The starting design is a nanobody (VHH) modelled against the strands and neighbouring loops of its target, a bacterial polymer-forming cytoskeletal protein.

Target sequence: MKKRDEINAFLGSNTEFEGKLSFAGTVRIDGRFKGEIYTEGTLIVGETALIESNVYVNHIVISGEIRGNIVAGKRIEIHAPGKVFGNIEAPAVVIDEGVIFEGNCRMTKPNQSEEQKLAVVR

Starting nanobody: QWQLVESGGGLVQAGGSLRLSCTASGFTSRIPVMGWYRQTAGNEREWVAAINFGGTTNYADSVKGRFTISRDNAKNTVYLQMNSLKPEDTAVYYCAALHRSRDPDIGIRWYWGQGTPVTVSS

Predicted starting complex, target first:
């Protein structure tokens, strides 16, 4: 993995973009986005963001609103006041108190213990 | 071992059509996103189209209305129907798959085929 020589990008709260977003490294979105998001990196979704998109990332940190499906290769984190409407899939999922999540969650593993984390939480 | 095998490239007159195919094998689970990129000499690969497992499509503006992406999930095959071809579409076309690596430190990554050349003559 390369050190963070890559420029982090920022979509501000009064911006709107529609299309395909693809990037390396870390991008933060505080504005409105509609389309598809693909990255091997990290997406940070700020409290003011509205994302109407399928999202394919390694790591996503959500404090804003997403409408669409999320597949993460490593981790999904949803922090208050985050809202997610759609299905999520990742080997690790964190959903904080005060989050709205409506959809299905599938936790994936490279090995045989795919539902083990949910069972242990009890 | 995984493979992505493209076919269907060739030489065609402007205004003509070609259909590209790519069959994926050796992936241990469903492939969330398949798609097509293209590259001319001396330039970075340019995204062309993508389709997720559920059939949602997205296209680069330069091909919208002329190209159609589809997939057959039972055959793990993605297709690109290219109509109304222009000399500007001349490139090597690469099949791409977004899939989770078995190495948890890598997470999701793009997997690439070897490419199939397409030449559109005036």
């Amino acid at each position: 993995m390369k050190k963070r020589d890559e420029i982090n990008a920022f979509l501000g709260s009064n911006t709107e973009f529609e299309g395909k977003l693809s990037f390396a490294g870390t991008v933060r979105i505080d504005g409105r986005f509609k389309g598809e998001i693909y990255t091997e990196g990290t997406l940070i979704v700020g409290e003011t963001a509205l994302i109407e998109s399928n999202v394919y990332v390694n790591h996503i940190v959500i404090s804003g609103e997403i409408r669409g499906n999320i597949v993460a290769g490593k981790r999904i984190e949803i922090h208050a006041p985050g809202k997610v409407f759609g299905n999520i899939e990742a080997p690790a999922v964190v959903i904080d108190e005060g989050v709205i999540f409506e959809g299905n969650c599938r936790m994936t593993k490279p090995n045989q213990s795919e539902e083990q984390k949910l069972a242990v939480v009890r | 071992q995984w493979q992505l095998v493209e076919s269907g490239g060739g030489l065609v007159q402007a205004g003509g059509s070609l259909r590209l195919s790519c069959t994926a094998s050796g992936f241990t689970s469903r492939i969330p996103v398949m798609g097509w990129y293209r590259q001319t000499a001396g330039n970075e690969r340019e995204w062309v189209a993508a389709i997720n497992f559920g059939g949602t499509t997205n296209y680069a503006d330069s091909v919208k209305g002329r190209f159609t992406i589809s997939r057959d999930n039972a055959k793990n095959t993605v297709y690109l129907q290219m109509n109304s071809l222009k000399p500007e579409d001349t490139a090597v076309y690469y099949c791409a798959a977004l899939h989770r690596s078995r190495d948890p430190d890598i997470g999701i990554r793009w997997y690439w085929g070897q490419g199939t050349p397409v030449t559109v003559s005036s």

Residues are numbered sequentially along each chain, not by an antibody scheme. The binder's three variable loops (CDRs) converge on target Y38 and Y56, meeting them through P32, V33, A50, N52, L98 and W110. The CDR3 backbone hydrogen-bonds to target E40, N58 and K74. Binder R30 forms a salt bridge with target E89, and framework W47 rests against target K20.

All structures and effects on binding described here are computed, and none is measured. Each trial alters the template, the best design so far, and is compared with it.

What does N52->G/R109->S do to the starting design? Binder N52, in CDR2, hydrogen-bonds to target Y56, and R109, in CDR3, lies against target E40.

Result: Predicted affinity falls, and the variant cannot be placed reliably on the target. Glycine has no side chain to bond with, and serine lacks arginine's reach and charge, so either substitution could be responsible.

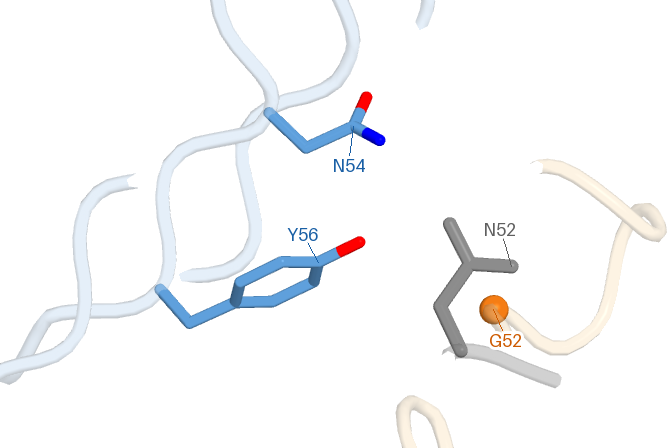
N52->G is shown beside target N54 and Y56, with the old side chain gray, the new one orange and target residues blue. Each close-up shows one of several predicted models, with close polar atoms joined by dashes; the text follows the consensus of the predictions, so the two can differ.

How does N52->D/I106->N fare? It alters the same partner of target Y56, along with CDR3 residue I106, which has a backbone hydrogen bond to target N58.

Result: Predicted affinity falls, leaving no dependable model of the complex. Aspartate gives up the amide's hydrogen-bond donor, while asparagine makes position 106 polar, but their effects cannot be separated.

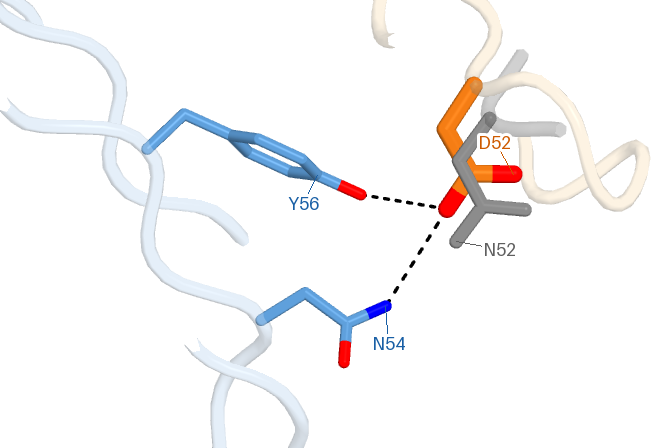
N52->D is shown with target N54 and Y56.

What follows from D105->Q/I108->S in CDR3? D105 has a backbone hydrogen bond to target K74. I108 has one to target N58 and nestles against target V57, N58 and G73.

Result: The pair brings a fall in predicted affinity and an uncertain binding position. Losing isoleucine's nonpolar bulk is a plausible cause, though D105->Q may contribute.

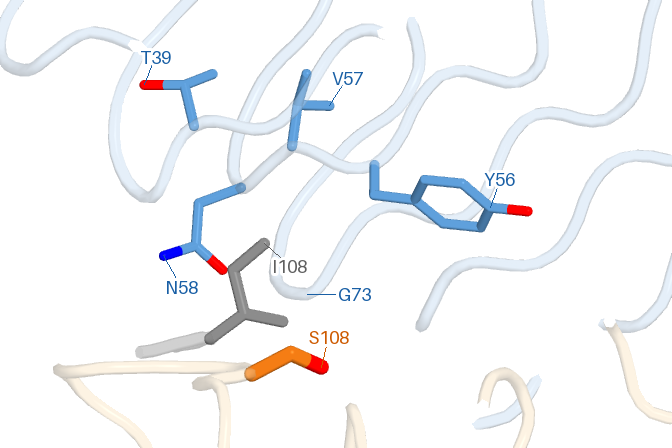
I108->S is shown among target V57, N58 and G73.

What happens with G107->P? This CDR3 glycine only grazes target N58, G73 and K74.

Result: Predicted affinity falls, and the new contacts cannot be determined. Proline restricts the backbone and removes its NH, which may disturb the bonds made by neighbouring loop residues.

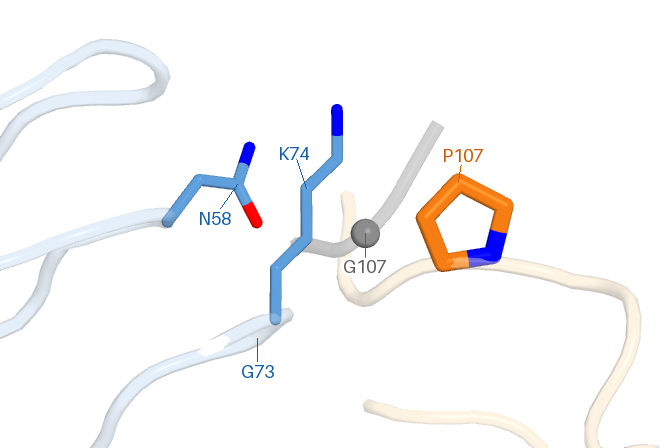
G107->P is overlaid on the template's pose, near target N58, G73 and K74.

What is the effect of L98->E? In CDR3, L98 leans on target Y56.

Result: Predicted affinity falls, with no trustworthy placement of the binder. A carboxylate is costly to remove from water and probably suits the tyrosine ring less well than leucine does.

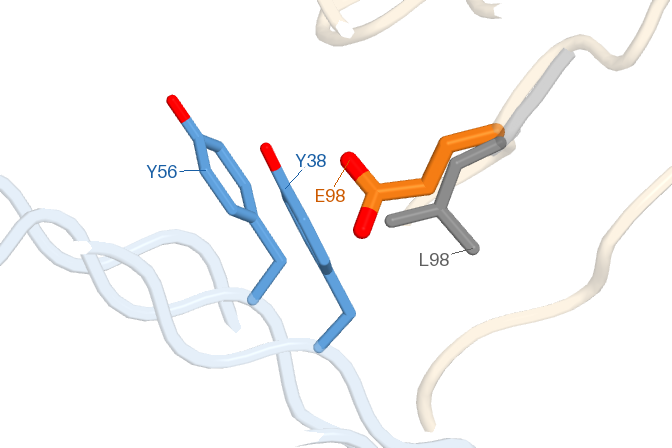
L98->E is overlaid on the template's pose, beside target Y38 and Y56.

How does N58->L compare with the starting design? The binder's own N58, in CDR2, touches target E36.

Result: Predicted affinity rises, and this variant becomes the template. L58 contacts both K20 and E36 of the target. Although these residues end in charges, their hydrocarbon stems likely offer leucine a nonpolar surface.

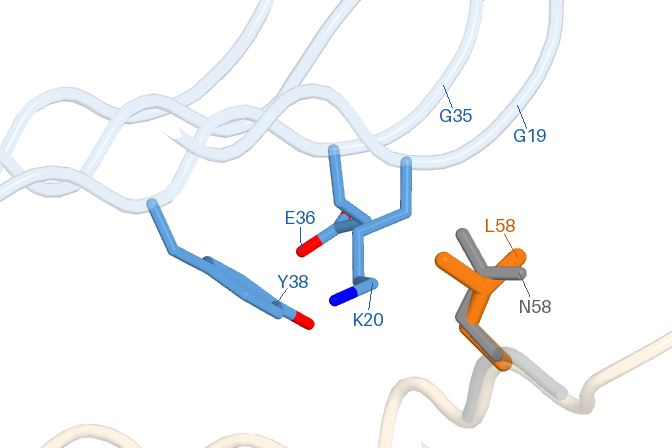
Binder N58->L is shown with target K20, E36 and Y38.

What does R100->Y change? In the template, CDR3 residue R100 hydrogen-bonds to the backbone of target A72.

Result: Predicted affinity holds about level, so R100 stays. The tyrosine keeps that bond, adds one to target E89 and lies against target G73 and T108. The contacts do not explain why no gain follows.

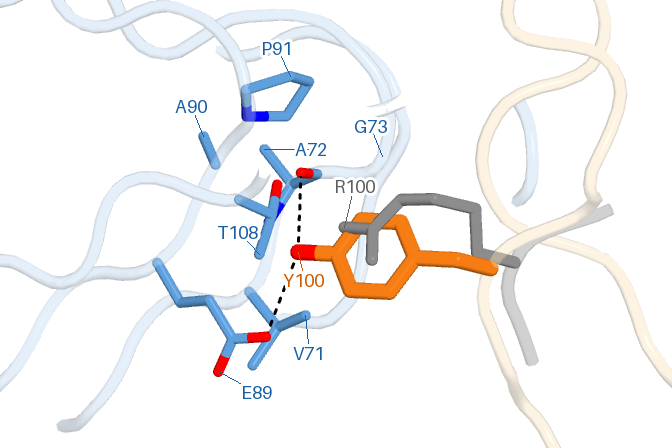
R100->Y is shown with target A72, G73, E89 and T108.

What comes of T56->L? Binder T56, in CDR2, makes only faint contact with target E36 and N54.

Result: Predicted affinity is essentially unchanged, and the template keeps threonine. Leucine settles against target E36, but binder N52 loses its hydrogen bond to target Y56, so gain and loss may cancel.

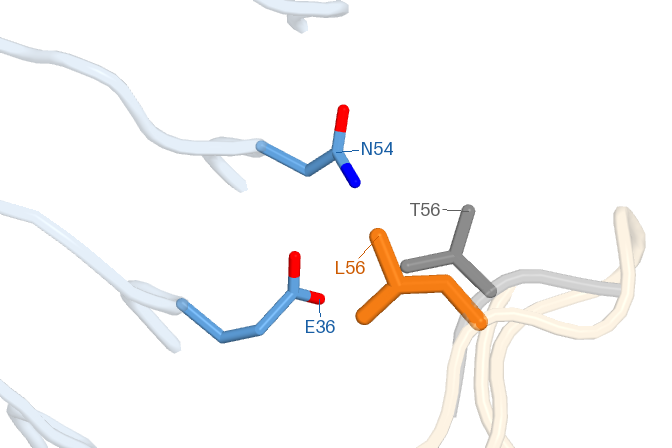
T56->L is shown beside target E36 and N54.

How does the template respond to G107->N? The CDR3 glycine lies at the edge of contact with target N58, G73 and K74.

Result: Predicted affinity falls sharply, and no reliable complex emerges. The loop may need backbone angles that glycine adopts most easily, or there may be no room for a side chain.

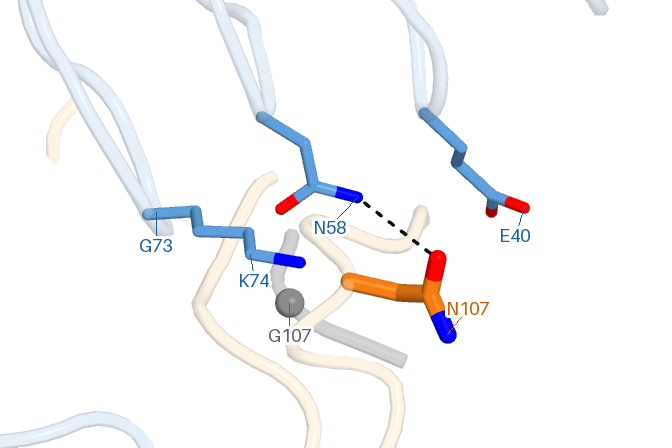
G107->N is shown near target E40, N58, G73 and K74.

What does G107->P do now that the template carries L58? The glycine still just brushes target N58, G73 and K74.

Result: The fall in predicted affinity is large, and the binder's placement is unresolved. Since polar asparagine and rigid proline both lose on their own, glycine's small size or flexibility probably matters here.

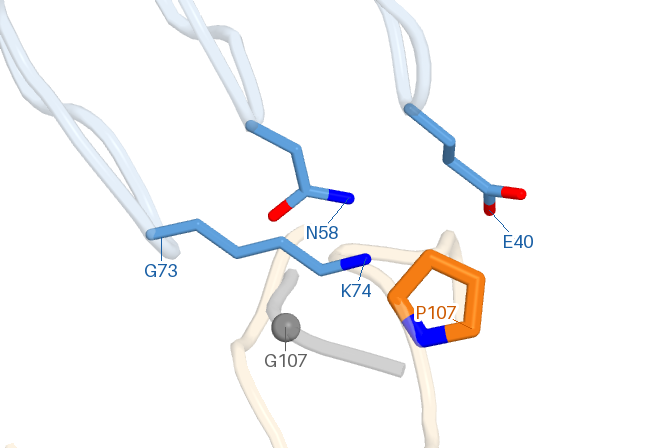
G107->P is overlaid on the template's pose, with target E40, N58, G73 and K74.

What happens in CDR2 with A50->L/N52->P? A50 sits against target Y38, and N52 hydrogen-bonds to target Y56.

Result: Predicted affinity falls. L50 still touches target Y38, and P52 rests on target Y56 without the hydrogen bond. That missing bond, a stiffer backbone or crowding by leucine could each account for the loss.

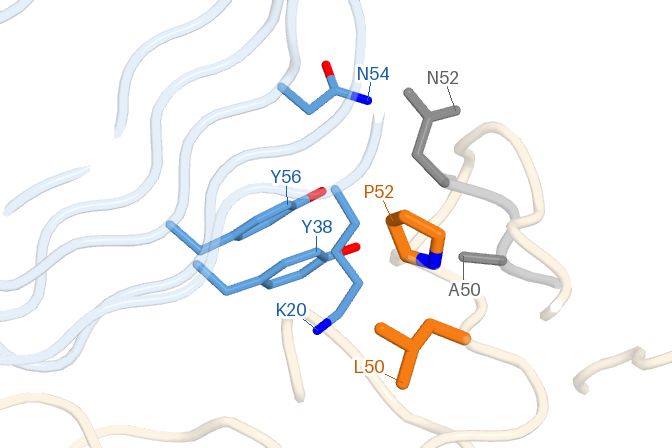
A50->L/N52->P is shown with target K20, Y38, N54 and Y56.

How does P32->L/R102->P fare? P32, in CDR1, lies against target Y56, while R102, in CDR3, has no consistent contact with the target.

Result: Predicted affinity rises sharply, and both substitutions enter the template. L32 spans target Y56 and V71, and P102 grazes target P110. Binder N52 gains a hydrogen bond to target E36 and packing against Y56, binder T56 settles on E36, and binder I106 loses its backbone bond to target N58. Leucine may fill the nonpolar patch better and proline may steady CDR3, but neither is tested alone.

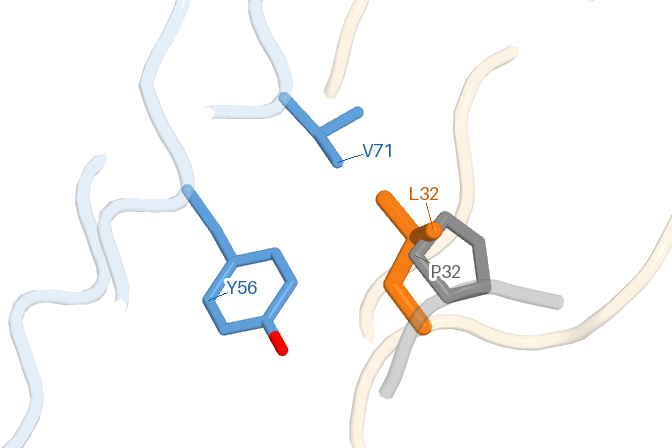
P32->L is shown with target Y56 and V71.

What is the effect of N52->Y? Binder N52 now hydrogen-bonds to target E36 and Y56 and also presses against the latter.

Result: Predicted affinity falls steeply, with no clear binding arrangement. An aromatic ring is probably too bulky for this polar site beside target Y56.

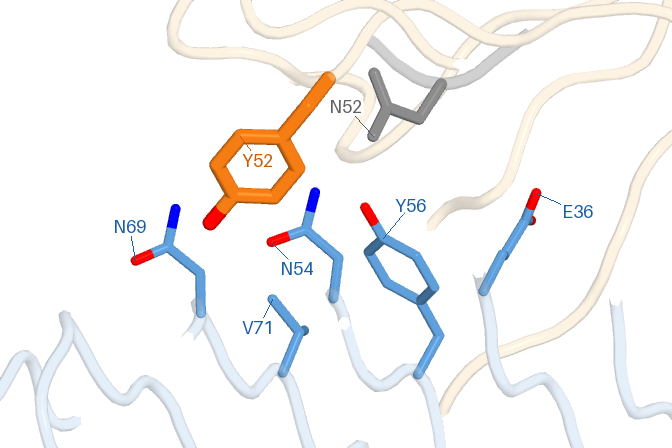
N52->Y is shown among target E36, N54, Y56 and V71.

And what about N52->E, which replaces the same CDR2 partner of target E36 and Y56?

Result: Predicted affinity rises, and E52 joins the template. It hydrogen-bonds to target Y38, N54 and Y56 and lies against E36 and both tyrosines, while binder R100 loses contact with target T108. The longer, flexible side chain seems to reach enough partners to outweigh the nearby negative charge of target E36.

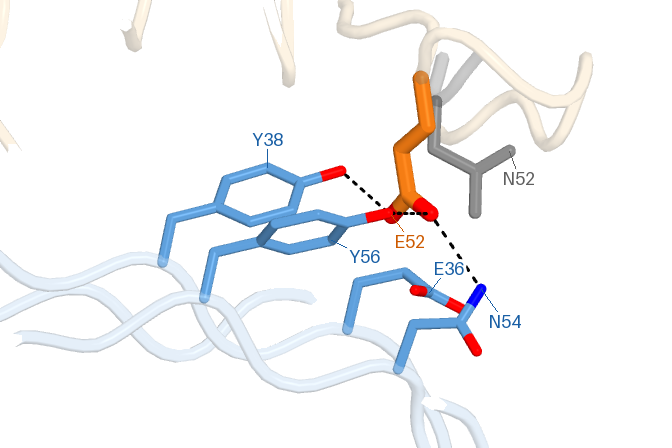
N52->E is shown with target E36, Y38, N54 and Y56.

What does R109->H do? In CDR3, R109 rests against target E40.

Result: Predicted affinity stays about the same, and arginine is retained. Histidine keeps the contact and adds a hydrogen bond to target E40, while binder I106 regains its backbone bond to target N58. These bonds may only compensate for giving up a full positive charge beside a glutamate.

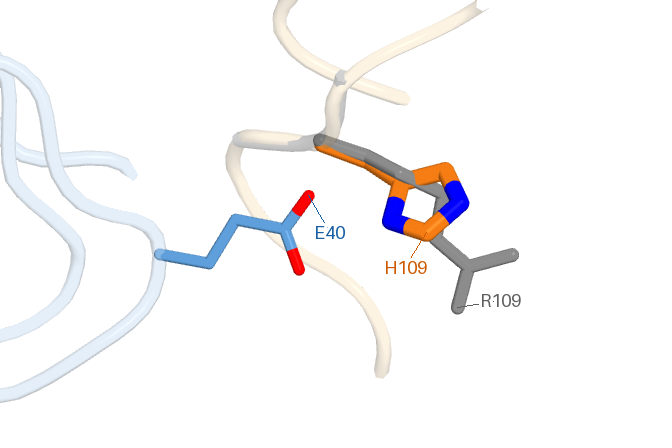
R109->H is shown beside target E40.

What follows from L58->N, a return to the starting residue? Binder L58 lies across target K20 and E36.

Result: Predicted affinity falls, so leucine stays. Asparagine touches target K20 and hydrogen-bonds to Y38, and binder R100 bonds to the backbone of target A72, but binder positions 58 and 52 both lose their packing against target E36. Nonpolar contact appears to be worth more here than the added hydrogen bonds.

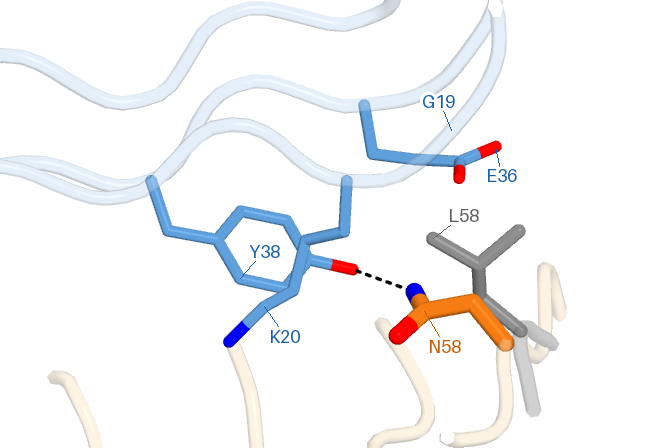
L58->N is shown with target K20, E36 and Y38.

How does R30->K/V33->L, in CDR1, compare with the template? R30 forms the salt bridge with target E89, and V33 touches target Y38 and Y56.

Result: Predicted affinity falls a long way, and the complex cannot be modelled with confidence. Both substitutions preserve chemical class, so shape may be the issue. Leucine could crowd the tyrosines, or lysine could pair less well with the glutamate.

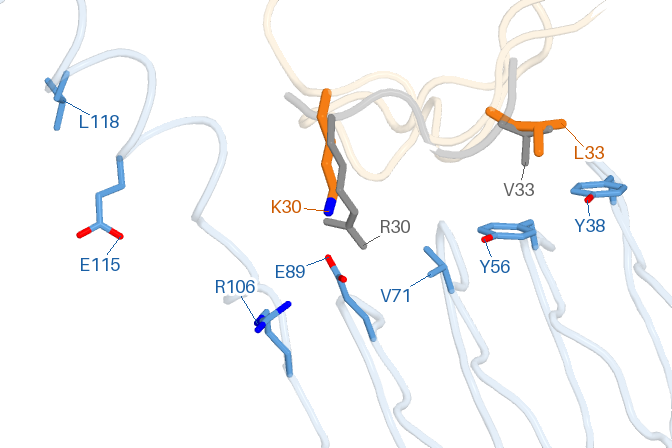
R30->K/V33->L is shown with target Y38, Y56, V71 and E89.

What comes of E52->Q/I106->W? Binder E52 hydrogen-bonds to target Y38, N54 and Y56 while sitting against the like-charged E36. Binder I106 only skims target N58 and K74.

Result: Predicted affinity falls sharply. Q52 keeps those bonds and trades packing on target E36 for a hydrogen bond, W106 remains at the margin of contact, and binder R100 gains a bond to the backbone of target A72. These contacts do not explain the loss, which could come from either substitution.

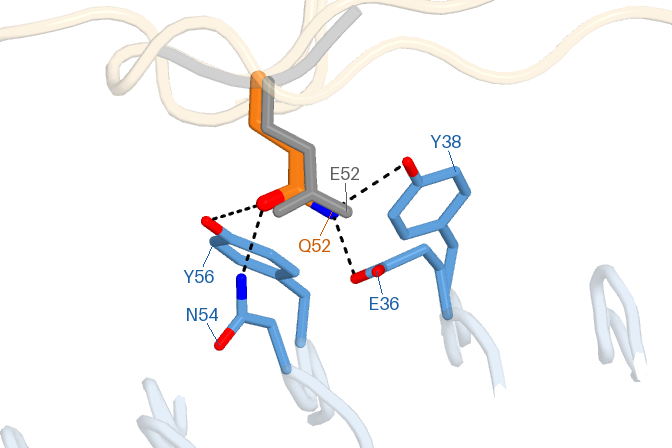
E52->Q is shown with target E36, Y38, N54 and Y56.

Which design is best overall? It carries P32->L/N52->E/N58->L/R102->P, with a confidently modelled interface and a predicted affinity far above that of the start.

Final nanobody: QWQLVESGGGLVQAGGSLRLSCTASGFTSRILVMGWYRQTAGNEREWVAAIEFGGTTLYADSVKGRFTISRDNAKNTVYLQMNSLKPEDTAVYYCAALHRSPDPDIGIRWYWGQGTPVTVSS

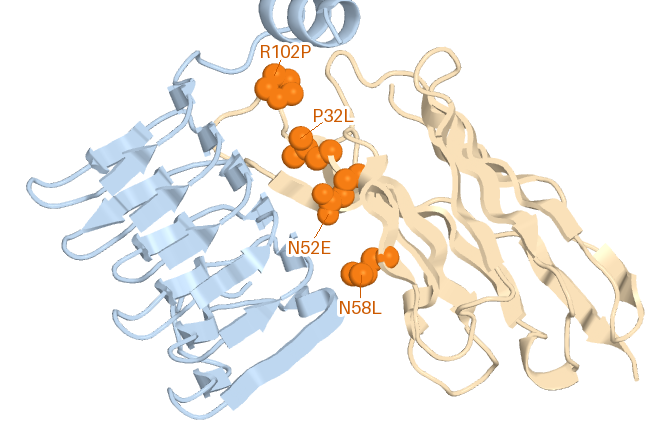
The whole final complex is shown with the target pale blue, the binder pale orange and the side chains that differ from the start as orange spheres.

What does this target want from a binder? The predictions favor nonpolar cover for target Y38 and Y56, supplied by binder L32, V33, A50, L98 and W110. L32 also reaches target V71, though its benefit is seen only together with binder P102. At binder position 52 they favor glutamate, which can hydrogen-bond to both tyrosines and target N54, and at position 58 a leucine lying across target K20 and E36. The best design also keeps binder R30 paired with target E89, W47 against target K20, I108 against target V57, and the CDR3 backbone bonded to target E40, N58 and K74.

In the binder, the predictions argue against replacing G107, placing an acidic residue at 98 or putting a bulky ring at 52. Substitutions at 30, 33, 50, 105, 106 and 108 lose only as parts of pairs, so those warnings are less certain. Extra contacts at binder positions 56, 100 and 109 leave predicted affinity about level, so a new contact is not by itself a reason to expect tighter binding.